# A minibinder against an RNA polymerase alpha domain protein

We began with a helical minibinder of 70 residues, for which no position on the target could be predicted with confidence. That target was a Blastopirellula protein annotated as containing an RNA polymerase alpha subunit C-terminal domain, and our sequence may cover just one domain of it.

Here is the target: MTRITAAQAAVVARQIELQLAQGNFSAADDILTRCVEEVRNQRRELCAEYATPREVPLARLSLEPQVVNALEKCQITKVGDLQGITYEDLLEVPTMGPTRASELRDSVRQLFRDFKTRSFEQAL

And here is the starting binder: PSKKEGKRRPLIILKRAILVVKESIGGKEAMDVMKKAHLKIAKKAGKKVEKELKKFIKKVDAEMAAEVNN

The predicted pose of the binder on its target:
Amino acid sequence: MTRITAAQAAVVARQIELQLAQGNFSAADDILTRCVEEVRNQRRELCAEYATPREVPLARLSLEPQVVNALEKCQITKVGDLQGITYEDLLEVPTMGPTRASELRDSVRQLFRDFKTRSFEQAL
Amino acid sequence: PSKKEGKRRPLIILKRAILVVKESIGGKEAMDVMKKAHLKIAKKAGKKVEKELKKFIKKVDAEMAAEVNN
């Protein structure tokens, strides 16, 4: 939910195509607006639910189920469990290729940025 | 239905769809799906719309590549 999946992208694309074919430009724009707002809302809710990014379960990041399962078998279930684990270490996990390892790393980096933005606002 | 702005309005919507994936931190796979689907729609809308969307996608891809390298 913190990012759009390929399946969600396909659904959105089909809905936009249908609306544009009918000349419903405002409806097509509304679909895109709702998509962005949902992702942003999920990120805000996630940051509000946990005190630190390290506490966030990997299942709450919009990762492929196969990635979450593979990491769980390595006893890596939350973001904090990745501490000290390098990119090269991730490549040794079954089913983890360069693309999946990079997406995991990018998702974690975004999570830390989202928490940083939250902490700045709370420091008032 | 909107007539003359129909070609410009589809292009604006298609560009925005690409930016939604970029801003929502969609994966490479989701980005490829959105590019492919929206180029198909642009092709139906006309050669001018398709050309402009391809140019826009190339610009977005260059910006994303620069962000990764930095």

No affinity was measured; every structure and outcome here was a prediction. A script chose the edits, and each variant was built on the running best and compared with it.

## Ser2Lys

The first edit put lysine in place of Ser2, in the binder's opening loop, where no contacts could be assigned. The substitution was predicted to be neutral for affinity. The binder's placement remained uncertain, and the starting design stayed the running best.

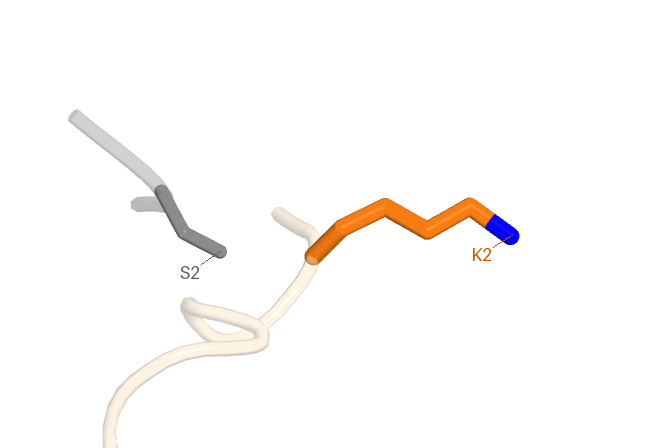
Ser2Lys, with the old binder overlaid on the new pose, the old side chain gray and the new one orange; target residues, blue in close-ups, are too distant to appear. Throughout, dashed lines are the polar contacts of just the one model drawn; the discussion ignores those that don't recur across predictions.

## Ala30Val

Next, Ala30 in the binder's second helix, also without known partners, became valine. Following this edit, the target was expected to be bound worse than by the running best. Valine suits helices less well than alanine does, which may have mattered, but there was no reliable interface to inspect. Alanine stayed.

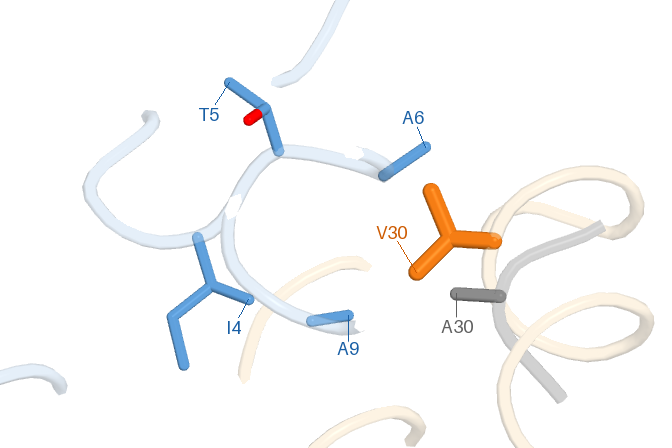
Ala30Val, with target residues Ile4, Thr5, Ala6 and Ala9.

## Val68Ala

Near the end of the binder's third helix, Val68, whose contacts were equally unknown, was trimmed to alanine. The predicted effect was that binding got much stronger. The binder now took up a definite position, although Ala68 itself made no consistent contact with the target. Perhaps alanine steadied the helix or removed an obstruction. This variant became the running best.

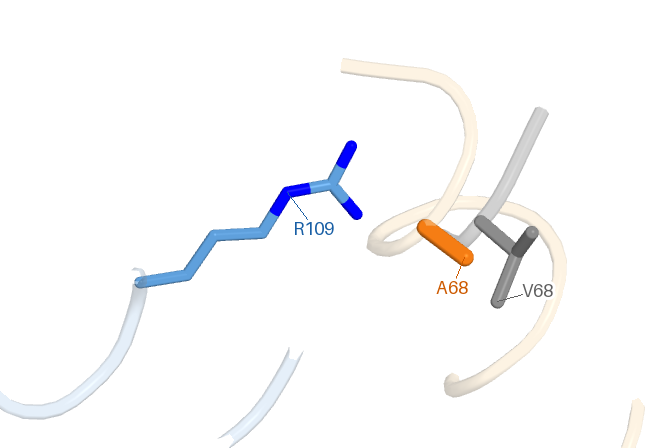
Val68Ala, with the target's Arg109.

## Ser24Phe and Lys44Arg

Here Ser24 in the binder's first helix became phenylalanine, and Lys44 in its second became arginine. The serine had rested against the target's Ile4 and Val39, sharing a backbone hydrogen bond with Ile4, while the lysine had formed a salt bridge with target Glu17. As modelled, the variant bound less tightly than the running best, and it was set aside.

Arg44 kept the salt bridge. Phe24 moved to the target's Val36 and Arg43 and lost the bond to Ile4, while the binder's Ile25 shifted from target Gln110 to Ile4 and Cys35. The ring may have been too bulky, though neither edit was tested alone.

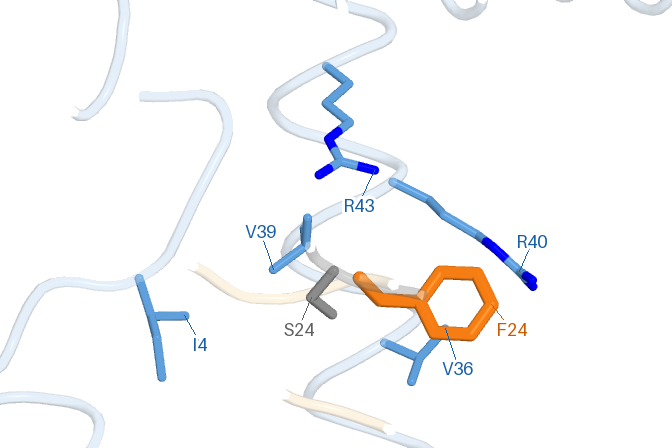
Ser24Phe, with target residues Ile4, Val36, Val39, Arg40 and Arg43.

## Arg16Glu and Ile41Val

The next pair turned the binder's Arg16 into glutamate and Ile41 into valine. From the first helix, Arg16 had made a salt bridge with the target's Asp29, hydrogen-bonded to its backbone and to Thr33, and lain against Leu32. Ile41, in the second helix, had touched target Glu17. Together the edits seemed to hurt predicted binding badly, and both were dropped.

The binder could no longer be placed reliably. A negative charge facing Asp29 was a plausible cause, but the shorter side chain at 41 could have contributed.

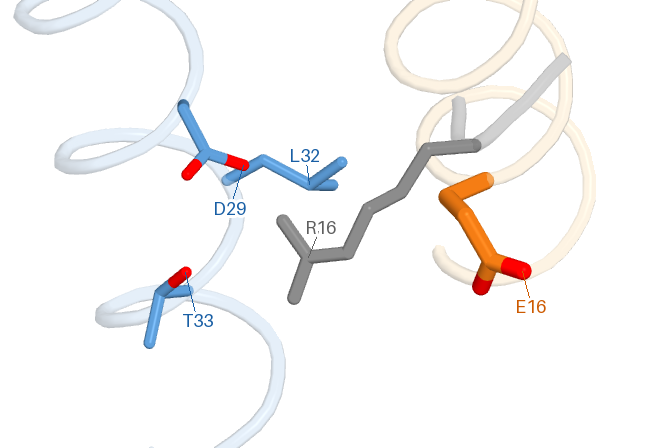
Arg16Glu, with target residues Asp29, Leu32 and Thr33.

## Gly26Ile

In the loop after the binder's first helix, Gly26, whose backbone had hydrogen-bonded to the target's Arg3, became isoleucine. The substitution sharply reduced computed affinity and was not kept. No dependable arrangement of the complex remained. Glycine can adopt backbone angles that branched residues resist, so the turn may have needed that freedom.

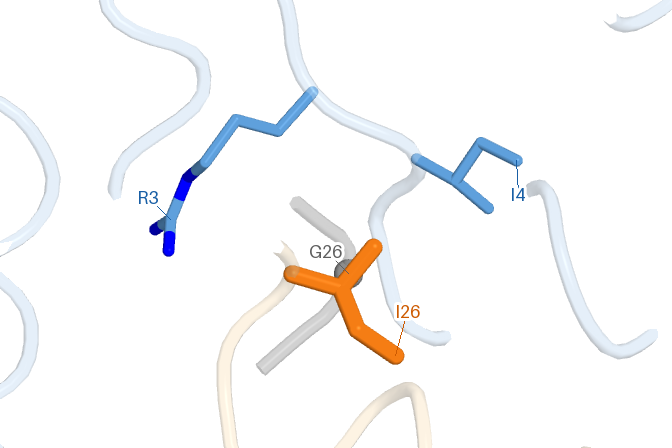
Gly26Ile, with target residues Arg3 and Ile4.

## Lys7Gln

Early in the binder's first helix, Lys7, which had only grazed the target's Phe25, became glutamine. After this edit, the target was predicted to be held less well than by the running best. Glutamine grazed Phe25 just as lightly, so the contacts did not explain the loss. Lysine stayed.

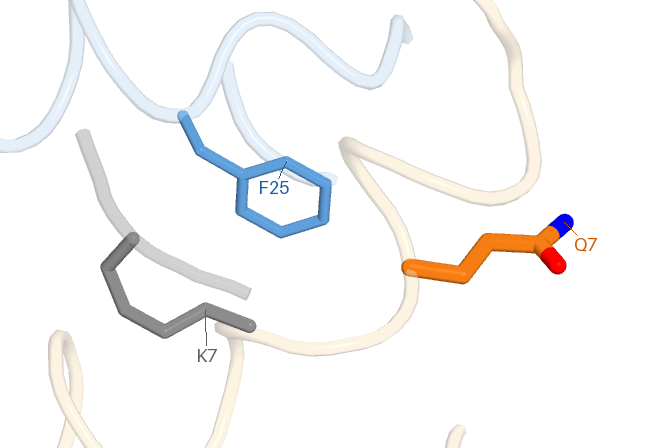
Lys7Gln, with the old binder overlaid on the new pose beside the target's Phe25.

## Ile25Gly

Back in the binder's loop, Ile25 became glycine. Its side chain had leaned on the target's Asp106 and Gln110, and its backbone had hydrogen-bonded to Arg3. The expected effect was that binding got neither stronger nor weaker.

The backbone bond survived, and the binder's Val21 and Ala30 picked up target Ile4 and Thr5, respectively, possibly making up for the missing side chain. The running best kept its isoleucine.

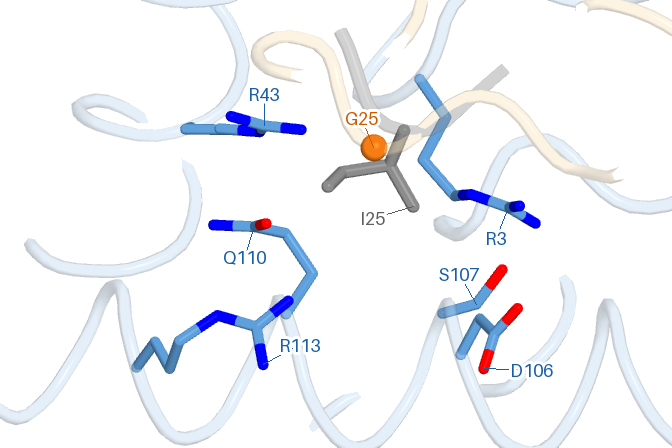
Ile25Gly, with target residues including Arg3, Asp106 and Gln110.

## Gly6Met and Ser24Leu

Then both ends of the binder's first helix changed, Gly6 to methionine and Ser24 to leucine. The glycine had brushed the target's Phe25 and Ser26; the serine, you will recall, had met Ile4 and Val39. Taken as a whole, this variant was predicted to bind more tightly, and it became the running best.

Met6 settled against target Phe25. Leu24 preserved the backbone bond to target Ile4 and nestled among Ile4, Cys35, Val36 and Val39, suggesting that leucine fitted this hydrophobic patch better than a rigid phenylalanine ring had. The backbone of binder Asn70 also gained a hydrogen bond to target Arg109. We could not divide the credit between the edits.

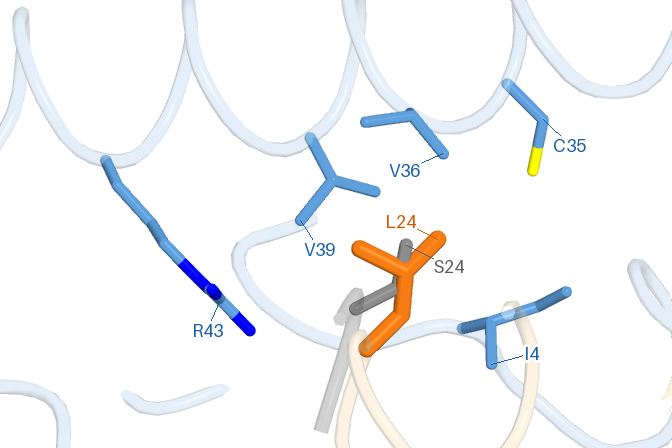
Ser24Leu, with target residues Ile4, Cys35, Val36, Val39 and Arg43.

## Ala17Ile and Glu29Leu

The binder's Ala17, in the first helix against target Leu32, became isoleucine, while Glu29, in the second helix against target Ala6, became leucine. The pair appeared to do severe harm to modelled binding and was discarded. The binder lost its well-defined position. Isoleucine may have crowded Leu32, although losing the charge at 29 could also have mattered.

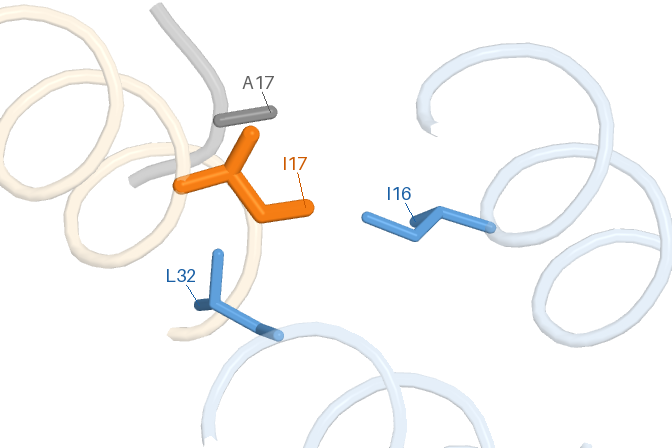
Ala17Ile, with target residues Ile16 and Leu32.

## His38Met

Along the binder's second helix, His38, which had rested on the target's Ile16, became methionine. This substitution enhanced predicted affinity and was carried forward. Met38 lay against target Ala13 instead. A flexible, nonpolar side chain probably suited this hydrophobic stretch of target helix better than a polar ring did.

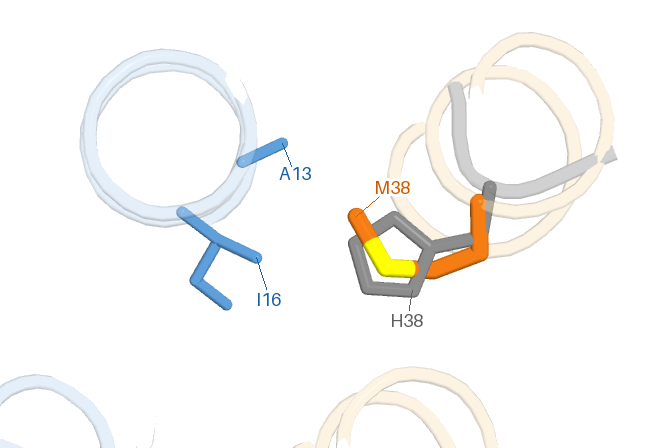
His38Met, with target residues Ala13 and Ile16.

## Ala68Gln

In the binder's third helix, Ala68, whose backbone by now hydrogen-bonded to the target's Arg105, became glutamine. Following the edit, the target was expected to be bound about as well as by the running best.

Gln68 kept that bond, touched target Ser102, and added hydrogen bonds to Ser102 and the backbone of Pro98. Such bonds may only have repaid the cost of giving up water. Alanine stayed.

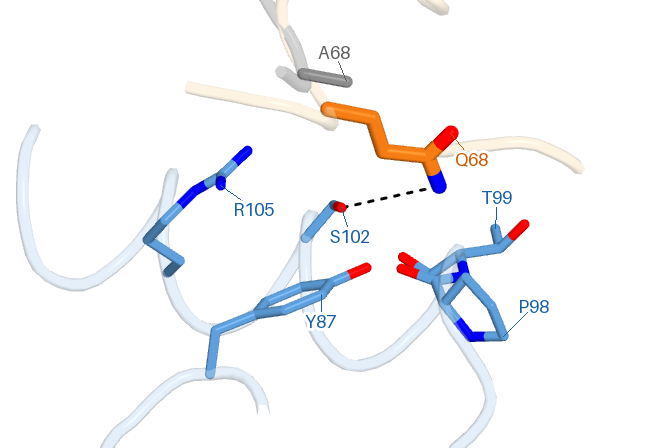
Ala68Gln, with target residues including Pro98, Ser102 and Arg105.

## Glu29Asp

The binder's Glu29, still against target Ala6, was shortened to aspartate. The likely effect, by computation, was no real change in binding. Asp29 scarcely reached Ala6, and the binder's Met6 and Ala30 lost their respective contacts with target Phe25 and Ala6. Those contacts were apparently dispensable here. The running best was unchanged.

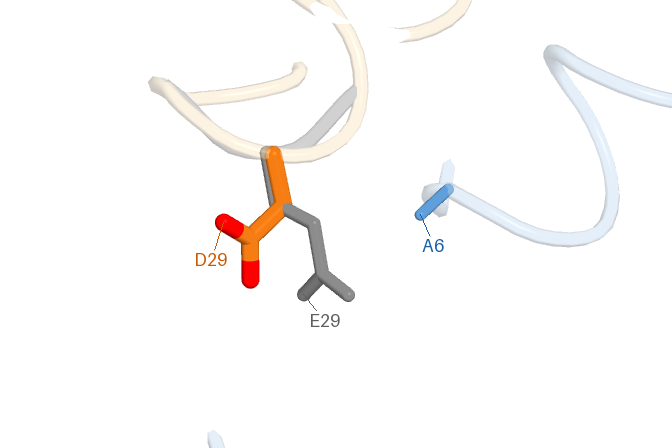
Glu29Asp, with the target's Ala6.

## Ile25Gly and Ala68Glu

Glycine at binder position 25 returned, now paired with glutamate at 68. Ile25 had been touching the target's Arg3, Asp106 and Gln110, and Ala68 had its backbone bond to Arg105. This variant was modelled as binding less tightly than the running best, and neither edit was kept.

Gly25 retained its backbone bond to Arg3, and Glu68 formed a salt bridge with Arg105. Despite some gains elsewhere, the binder's Lys28 and Asn70 lost their backbone bonds to target Glu103 and Arg109. Glycine alone had been neutral, which cast suspicion on the glutamate or the combination, but that test had used an earlier running best.

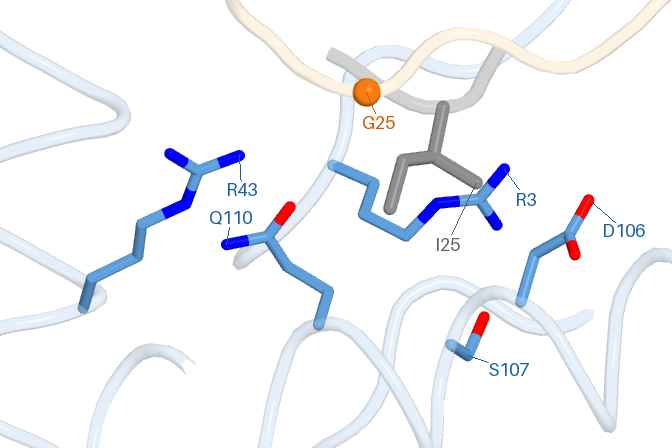
Ile25Gly in the paired variant, with target residues Arg3, Arg43, Asp106, Ser107 and Gln110.

## Val33Ile

In the binder's second helix, Val33, lying over the target's Ala9 and Ala10, grew to isoleucine. The edit seemed not to matter for predicted binding. Ile33 also reached target Ala6, and binder Met38 met target Ile16, but the binder's Ala30 and Asn70 let go of Ala6 and Arg109. Gains and losses may have cancelled, and valine stayed.

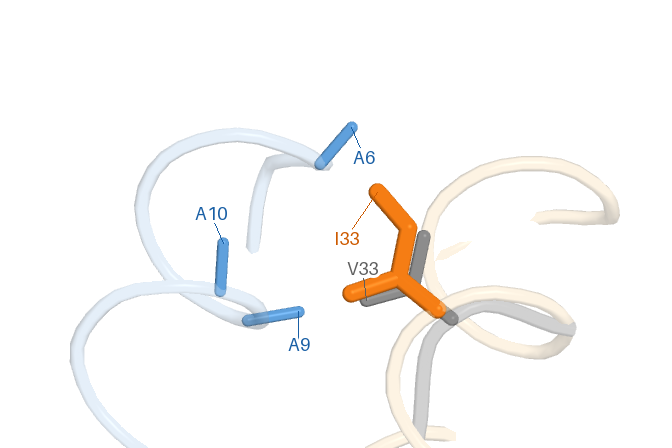
Val33Ile, with target residues Ala6, Ala9 and Ala10.

## Ile25Tyr

The binder's loop residue Ile25, bonded to target Arg3 and resting on Arg3, Asp106 and Gln110, became tyrosine. The substitution greatly reduced predicted affinity and was rejected.

Tyr25 touched target Gln110 and Arg113 and hydrogen-bonded to the latter, but the backbone bond to Arg3 disappeared. So did those from binder Lys28 and Ala68 to target Glu103 and Arg105. The large ring probably pushed the loop out of position.

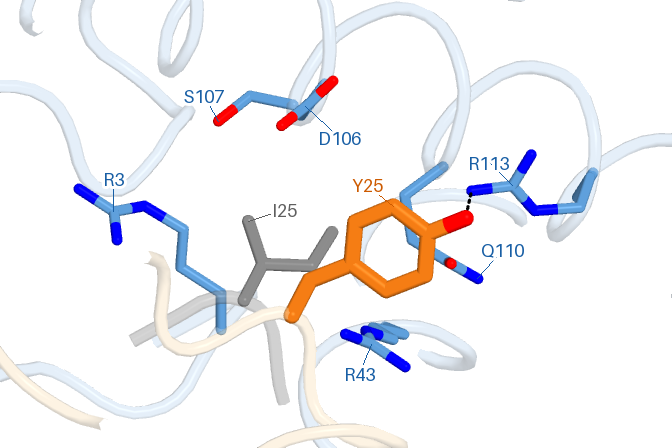
Ile25Tyr, with target residues including Arg3, Asp106, Gln110 and Arg113.

## Gly6Met, Ser24Leu, His38Met and Val68Ala together

The best design overall carried these four edits. It had a confidently modelled interface and was predicted to bind far better than the start.

Here is its sequence: PSKKEMKRRPLIILKRAILVVKELIGGKEAMDVMKKAMLKIAKKAGKKVEKELKKFIKKVDAEMAAEANN

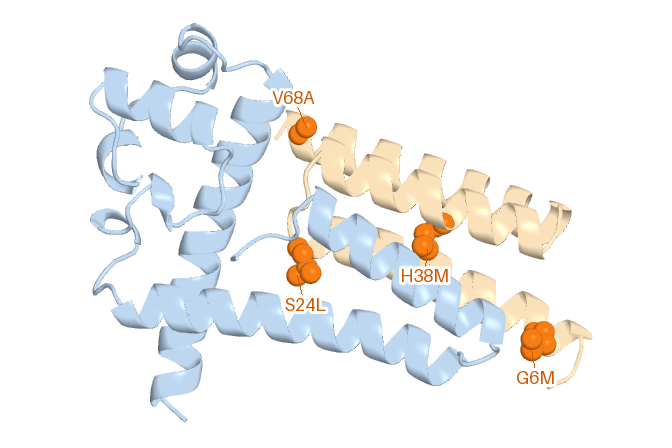
The whole final complex, with the target pale blue, the binder pale orange and side chains that differ from the start as orange spheres.

So what did this target want? Along the binder's first helix, the predictions favored a nonpolar face: Met6, Pro10 and Ile13 around target Phe25, Ala17 and Val20 against Leu32, and Leu24 among Ile4, Cys35, Val36 and Val39. On the second helix, they favored Val33, Met34 and a flexible Met38 over the target's alanine-rich stretch from Ala9 to Ala13. Positive side chains at binder positions 16 and 44 complemented target Asp29 and Glu17. Several of these preferences rested only on modelled contacts or paired edits.

The predictions also favored a binder loop with glycine at 26 and a residue at 25, isoleucine or glycine, that preserved the backbone bond to target Arg3. Alanine or glutamine served at 68, where valine had fared much worse.

They argued against tyrosine at binder position 25, isoleucine at 26, valine at 30 and glutamine at 7. With less certainty, since these came in paired edits, they also argued against an acid at 16 or 68, bulk at 17 and an aromatic ring at 24. Extra polar contacts alone did not ensure better predicted binding; the favored side chains fitted the target's hydrophobic surfaces while leaving the backbone bonds to its Arg3 and Ile4 in place.